Student: The target is UPF0235 protein CL471_04805, from an Acidobacteriota bacterium.
Target sequence: MSANDQRPEQIGVVDTPTGAMLSVHAVPRAGRSRVSGVRDGRVLVRLAAAPVDGDANRELIDLLSGILKTPQTRIRLVRGHSSRRKRLLIEGLSAAAVAQRLAGALVDRV
Starting design, a nanobody: QVQLVESGGGLVQPGRSLRLSCAASGYDGIFEYMAWYRQAPGKQRELVASIFDEDFTDYADSVKGRFTISRDNGKNTVYLQMNSLKPEDTAVYYCNVGGRNYWGQGTQVTVSS

Structure prediction before any mutation:
């Protein structure tokens, strides 16, 4: 069924009334932090810090702030503070905008 | 095949309440994302409330404080409690489940004197 497919849902992003919800699977010890792909409806993010502590959460928010061109104060970790499976609310951006910026980051990783 | 059926709409006077329900069938799991949209005549469909998992809710400014989204995972059902209804809330209300491209037929809410 192609008429109802949405690109943001394929990469783990859906709209909310105030922005978009992003689902992330954090993987440990990848060197520098980066977005590295999509798996099972979640964006794969490589973090230098272990994904289960507060340093990883700060690292993730900083990375996304840069990729999404949005202030860190508009990126809120909603679930998964001590888990590799994390959800973040991105206030003020649509799911489509988030998906497009994440896809651009994957392409620009030269 | 997942089916979504909205119910609970109707004609009510301003200031009154309605409770909308959306039952999902044909799915063996629990949806992580459920939402309510509405579309007034001649306007674009707008997202009014969403719920992730069991506890993270988000609302459009126009309904914040008046509408409450909730869910019952045992029945695969999402609800929208609409209090203090205004004529501006008149619309067809649709539910949606995230990660899936499934929509119901909608339920009409009309708020009129």
Every structure and every verdict on binding discussed here is computed by a model; none of it is a laboratory measurement.
Counting residues in order along each chain as shown, the first round makes the substitution D53E in the binder's CDR2. The acid stays, but its side chain grows by one carbon. What happens?

Tutor: The calculation strongly disfavors it, so the starting design remains the parent. In the parent, the binder's Asp53 forms salt bridges with the target's Arg79 and Arg87 and lies against Arg79. For Glu53 the model gives no placement it trusts, so the new contacts can't be described. Since the charge is unchanged, the extra length is the likely problem.

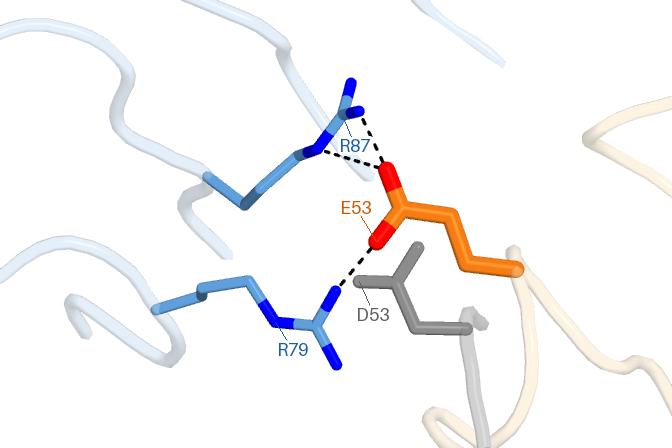
Close-up of D53E, with the old side chain in gray, the new one in orange and the target's Arg79 and Arg87 in blue. In every panel, a dashed line is a polar contact in that particular model; the discussion ignores those that don't recur across predictions.

Student: The next round turns to CDR1 with Y33F. That removes a hydroxyl and keeps the aromatic ring. How does it fare?

Tutor: Y33F is predicted to be deleterious, and the parent stays as it was. Tyr33 of the binder rests on the target's Val14, and its side chain hydrogen-bonds to the backbone of the target's Asp15. Phe33 cannot make that hydrogen bond, which probably accounts for at least part of the loss. Its own position is too uncertain to say whether the contact with Val14 survives.

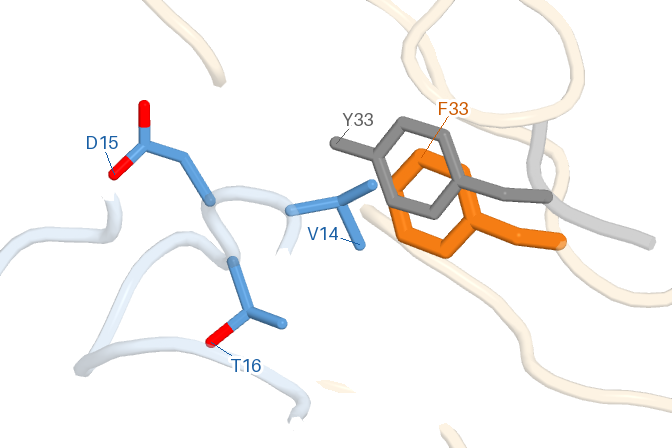
Close-up of Y33F, with the target's Val14, Asp15 and Thr16 drawn.

Student: Then comes S50N, at the start of CDR2, where a small polar residue becomes a larger one with an amide. Does the binder gain from it?

Tutor: No, it is expected to reduce affinity by a large margin, and the parent is kept. Ser50 makes only light contact with the target's Thr16 and Pro17. The model can't settle where Asn50 goes. A plausible reading is that a bulkier polar group is poorly suited to a spot beside a proline.

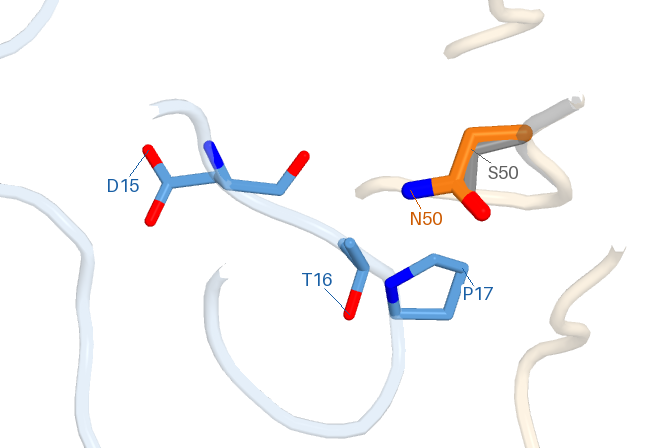
Close-up of S50N, the variant laid onto the earlier design's pose, with the target's Asp15, Thr16 and Pro17 drawn.

Student: The following round makes two substitutions together in CDR3, R100Y and N101R. One removes a positive charge and the other adds one next door. What is the verdict?

Tutor: The pair is strongly disfavored by the calculation, so neither substitution is carried forward. In the parent, neither Arg100 nor Asn101 holds a lasting contact with the target, and the pair's new placement is unreliable. The contacts therefore don't explain the result, and nothing here shows which of the two does the harm.

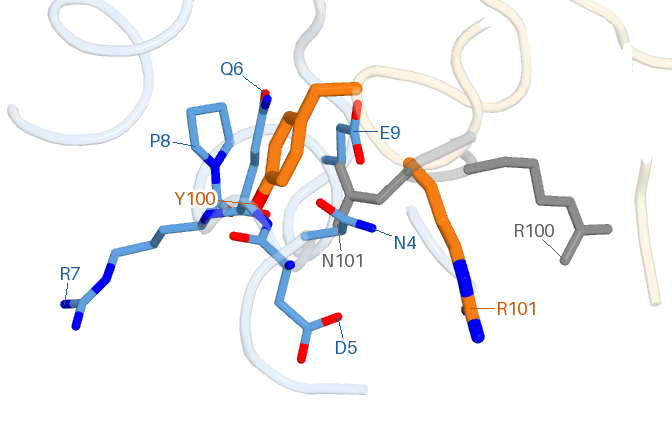
Close-up of R100Y and N101R, the variant laid onto the earlier design's pose, with the target's Asn4 to Glu9 drawn.

Student: Back in CDR2, a round tests D58E, again lengthening an acid by one carbon. What does the model say?

Tutor: It is predicted to be deleterious, and the parent is unchanged. Asp58 is a busy residue: its side chain hydrogen-bonds to the target's Thr16 and Thr18, including the backbone of Thr18, and it also touches Pro17. Glu58 has no dependable modelled position. Because charge is conserved, the added length may be what upsets this set of contacts.

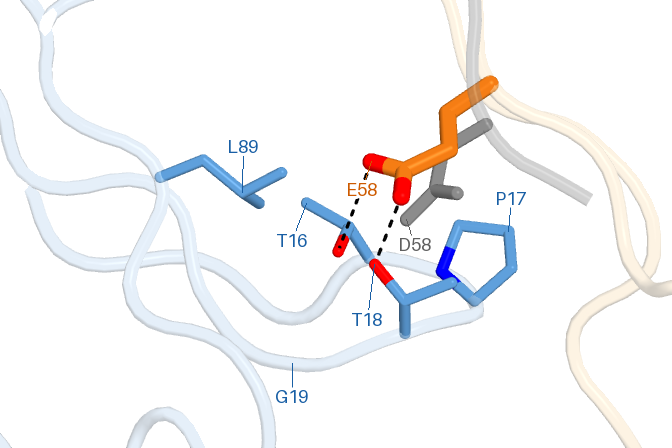
Close-up of D58E, with the target's Thr16, Pro17, Thr18, Gly19 and Leu89 drawn.

Student: Next is F52T, also in CDR2, replacing a large aromatic side chain with a small, partly polar one. Is it tolerated?

Tutor: It isn't: the calculation disfavors F52T, and Phe52 stays in the parent. That phenylalanine sits against the target's Val14, Thr16 and Met21. The threonine's pose is not reliable enough to list what replaces those contacts, but a smaller side chain offers less hydrophobic surface, which fits the predicted loss.

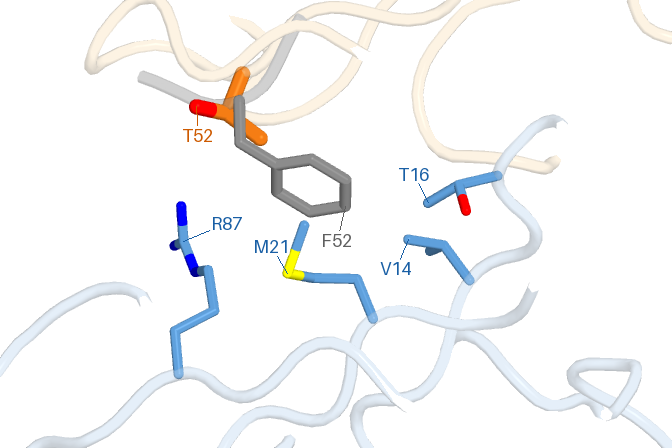
Close-up of F52T, with the target's Val14, Thr16, Met21 and Arg87 drawn.

Student: CDR3 comes up again with R100V, this time as a single substitution. A long, charged residue becomes a compact hydrophobic one. Where does that lead?

Tutor: R100V is predicted to be beneficial, and it becomes part of the new parent. Yet Arg100 has no steady contact with the target, and neither does Val100. The contacts leave the gain unexplained, so the result supports valine here without showing why.

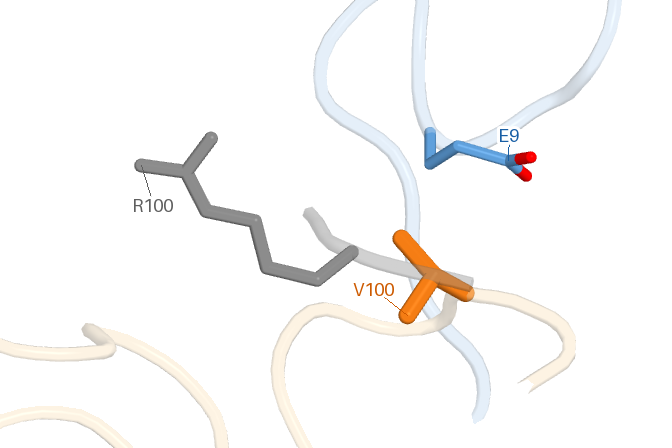
Close-up of R100V, with the target's Glu9 drawn.

Student: With Val100 in place, a round tries D55E in CDR2. It is one more acid made longer. Does position 55 accept it?

Tutor: The model expects a large drop in affinity, so Asp55 is retained. In this parent, Asp55 forms a salt bridge with the target's Arg79. Glu55 keeps the negative charge, but its location can't be modelled with confidence. Its greater length is again the simplest suspect, though no surviving or broken contact can be pointed to.

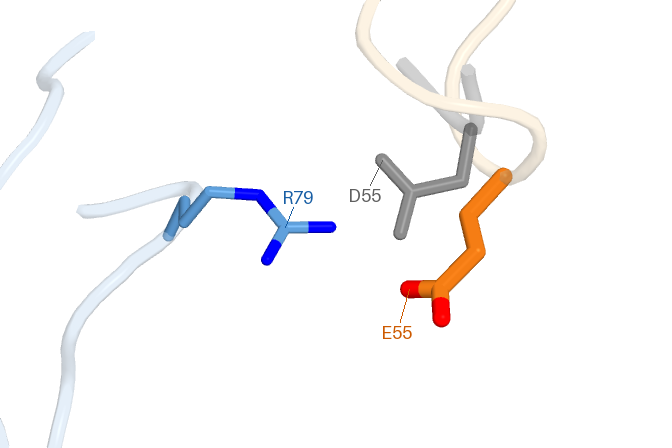
Close-up of D55E, with the target's Arg79 drawn.

Student: Position 58 returns with D58Q, which swaps the acid for a longer, neutral amide. How does the new parent take it?

Tutor: Badly, by the calculation: D58Q is strongly disfavored and is not kept. Asp58 still has its hydrogen bonds to the target's Thr16 and Thr18 and its contact with Pro17, whereas the pose of Gln58 is unclear. Glutamine differs in both charge and length, so either change could contribute.

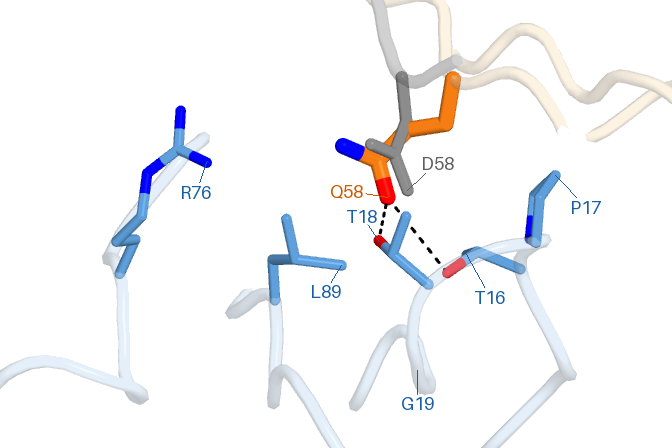
Close-up of D58Q, with the target's Thr16, Pro17, Thr18, Gly19, Arg76 and Leu89 drawn.

Student: The next substitution is F56I in CDR2, an aromatic side chain giving way to a smaller, branched aliphatic one. What comes of it?

Tutor: This one is expected to enhance affinity, and Ile56 joins Val100 in the parent. Phe56 lies against the target's Met21 and Val78, while Ile56 rests on Val78 and Arg79. Hydrophobic contact is thus preserved but shifted. Perhaps the smaller side chain suits this patch better; the contacts alone don't prove it.

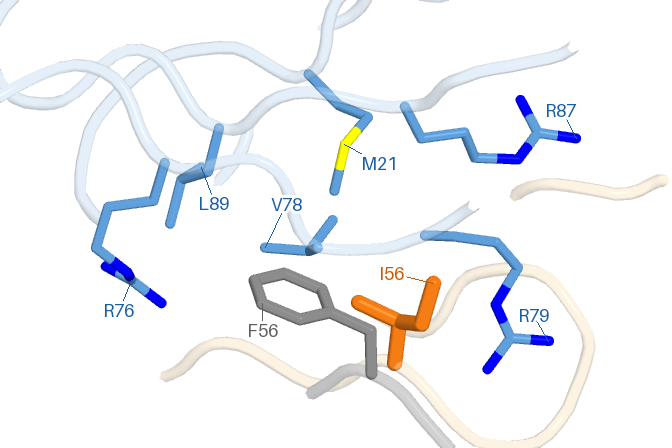
Close-up of F56I, with the target's Met21, Arg76, Val78, Arg79, Arg87 and Leu89 drawn.

Student: Now two CDR2 substitutions arrive together, S50I and Y59F. The first adds hydrophobic bulk, and the second removes a hydroxyl. Does the pair help?

Tutor: Yes, the pair is favored by the calculation, and both are carried forward. Ile50 rests firmly on the target's Thr16 and Pro17, which Ser50 only grazes. Residue 59 has slight contact with Pro17 and Thr18 both before and after. Meanwhile, the binder's Tyr33 trades its hydrogen bond to the backbone of Asp15 for one to the target's Glu9. More hydrophobic contact at position 50 is a reasonable explanation, but the two substitutions are never separated, so the credit remains shared.

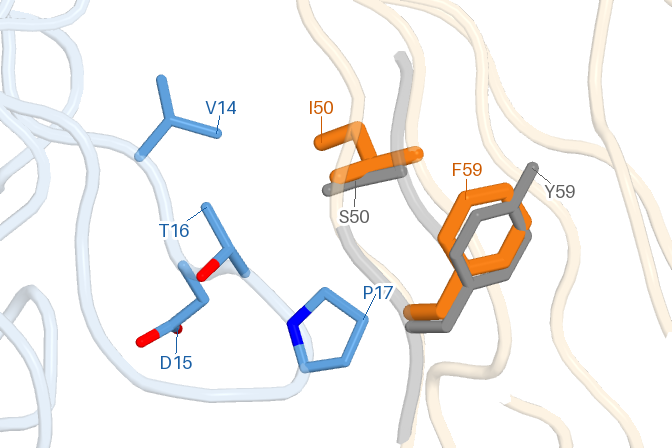
Close-up of S50I and Y59F, with the target's Val14, Asp15, Thr16 and Pro17 drawn.

Student: In CDR1, a round tests E32D, this time shortening an acid. What does that do?

Tutor: It is predicted to be neutral, so the parent keeps Glu32. Both Glu32 and Asp32 form a salt bridge with the target's Arg87. The variant does lose the separate salt bridge between the binder's Asp53 and Arg87, but the overall prediction barely moves. Retaining a negative charge at position 32 probably matters more than its exact length.

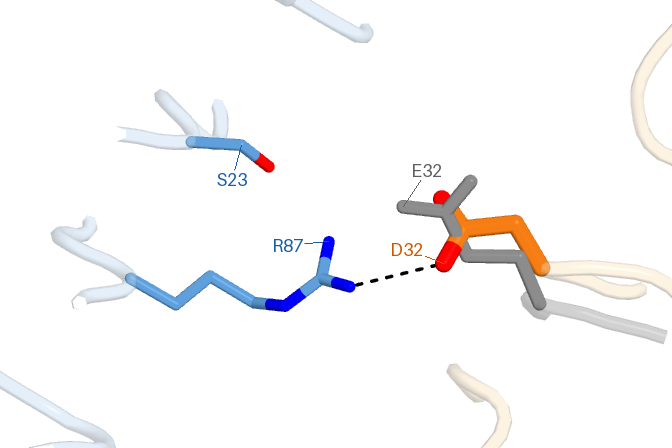
Close-up of E32D, with the target's Ser23 and Arg87 drawn.

Student: Then E32K and I50H are made together. One reverses a charge, and the other replaces an aliphatic side chain with a polar aromatic one. What is the outcome?

Tutor: The combination is predicted to be strongly deleterious, and the parent stands. Glu32 is bridged to the target's Arg87, and Ile50 lies on Thr16 and Pro17; neither replacement has a trustworthy pose. A lysine facing an arginine would be expected to repel it, but the round can't divide the blame between the two substitutions.

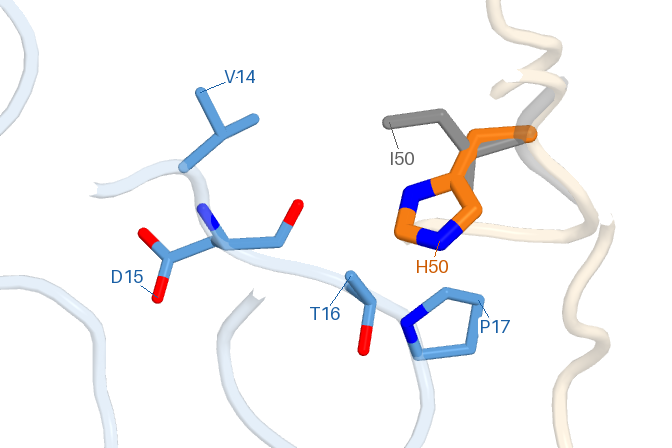
Close-up of I50H, the variant laid onto the earlier design's pose, with the target's Val14, Asp15, Thr16 and Pro17 drawn.

Student: D58Q is tried once more, now that Ile50, Ile56 and Phe59 surround it. Does the changed setting alter the answer?

Tutor: It doesn't: the calculation again disfavors D58Q by a wide margin, and Asp58 remains. This time the contacts are visible. Gln58 touches the target's Thr16 and Leu89, but Asp58's hydrogen bonds to Thr16 and Thr18 are gone. Elsewhere, Tyr33 loses its hydrogen bond to Glu9, Leu47 its contact with Asp15, and Ile50 its contact with Pro17. The neutral, longer side chain seems unable to replace what the aspartate does.

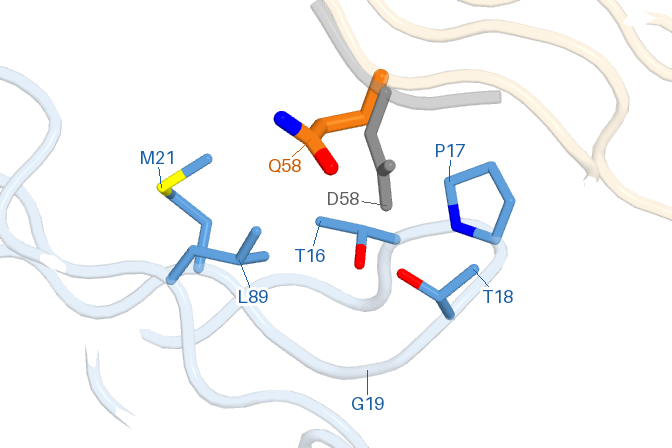
Close-up of D58Q, with the target's Thr16, Pro17, Thr18, Gly19, Met21 and Leu89 drawn.

Student: Position 33 is revisited with Y33P, which takes away both the aromatic ring and the hydroxyl. How does that turn out?

Tutor: Y33P is expected to reduce affinity, and Tyr33 is kept. The tyrosine hydrogen-bonds to the target's Glu9 and rests on Val14; the proline has no such hydrogen bond and only brushes Val14. The salt bridge from the binder's Asp53 to Arg87 also disappears. Losing the ring and hydroxyl together offers a sensible explanation.

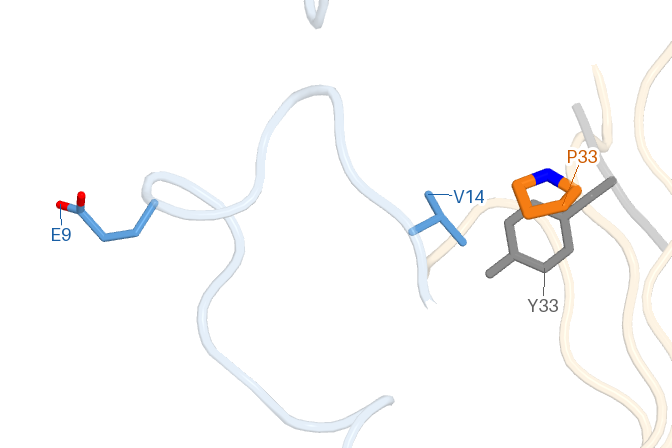
Close-up of Y33P, with the target's Glu9 and Val14 drawn.

Student: Another CDR2 pair follows, D55L with D58E. One acid becomes hydrophobic, and the other becomes longer. What does the model make of them?

Tutor: It strongly disfavors the pair, and the parent is unchanged. Asp55 has no steady target contact in this parent, while Asp58 keeps its hydrogen bonds to Thr16 and Thr18. Neither new side chain is placed reliably. D58E alone is also disfavored in the starting design, so it may well contribute here, but the share due to D55L is unknown.

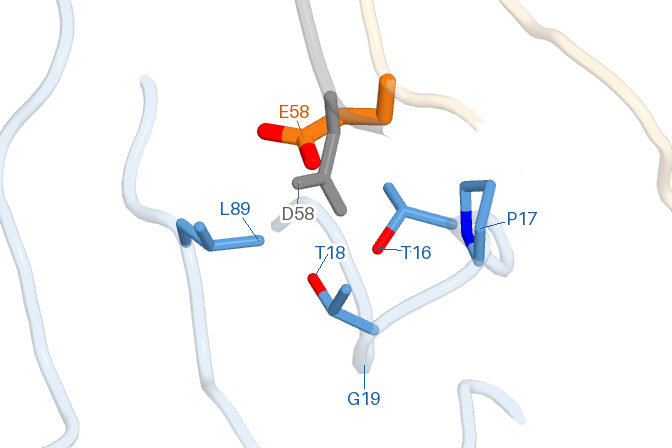
Close-up of D58E, with the target's Thr16, Pro17, Thr18, Gly19 and Leu89 drawn.

Student: Which design stands as the overall best, then?

Tutor: It is the parent carrying R100V, F56I, S50I and Y59F, and the calculation strongly favors it over the starting design.
Final design: QVQLVESGGGLVQPGRSLRLSCAASGYDGIFEYMAWYRQAPGKQRELVAIIFDEDITDFADSVKGRFTISRDNGKNTVYLQMNSLKPEDTAVYYCNVGGVNYWGQGTQVTVSS

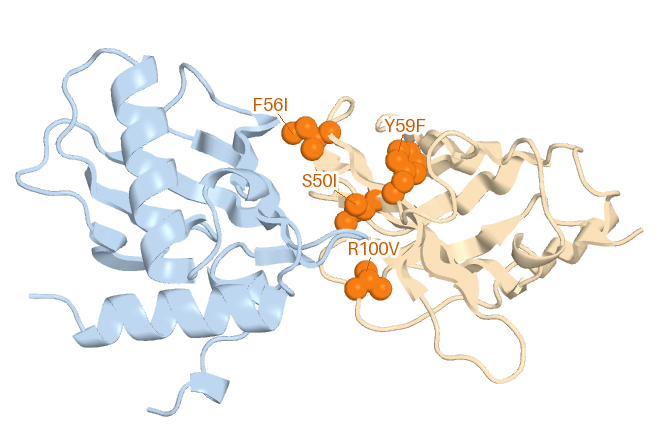
The whole final complex, with the target in pale blue, the binder in pale orange and the side chains that differ from the start shown as orange spheres.

Student: What does this target want from a binder?

Tutor: The predictions favor acids facing the target's arginines. Position 32 accepts Glu or Asp opposite Arg87, while position 53 favors Asp over the longer Glu. Position 55 also prefers Asp to Glu, although its contact with Arg79 is not constant.

Against the target's loop at Thr16 to Thr18, the clearest preference is Asp58: Gln fails in two settings, and Glu fares worse alone and in a pair. Beside it, Ile50 looks suitable and Asn50 does not, though the gain with isoleucine comes alongside Y59F. The framework's Leu47 also touches this loop, but it is never varied.

Around Val14, the predictions favor Tyr33, with both ring and hydroxyl, and a large hydrophobic Phe52. Near Val78 and Arg79, Ile56 is preferred to Phe. Val100 is favored over Arg for reasons the contacts don't reveal.

What to avoid, then, is lengthening the aspartates at 53, 55 and 58, neutralizing Asp58, or trimming Phe52 or Tyr33. Putting a positive charge at 32 also looks risky, though it is tested only together with I50H.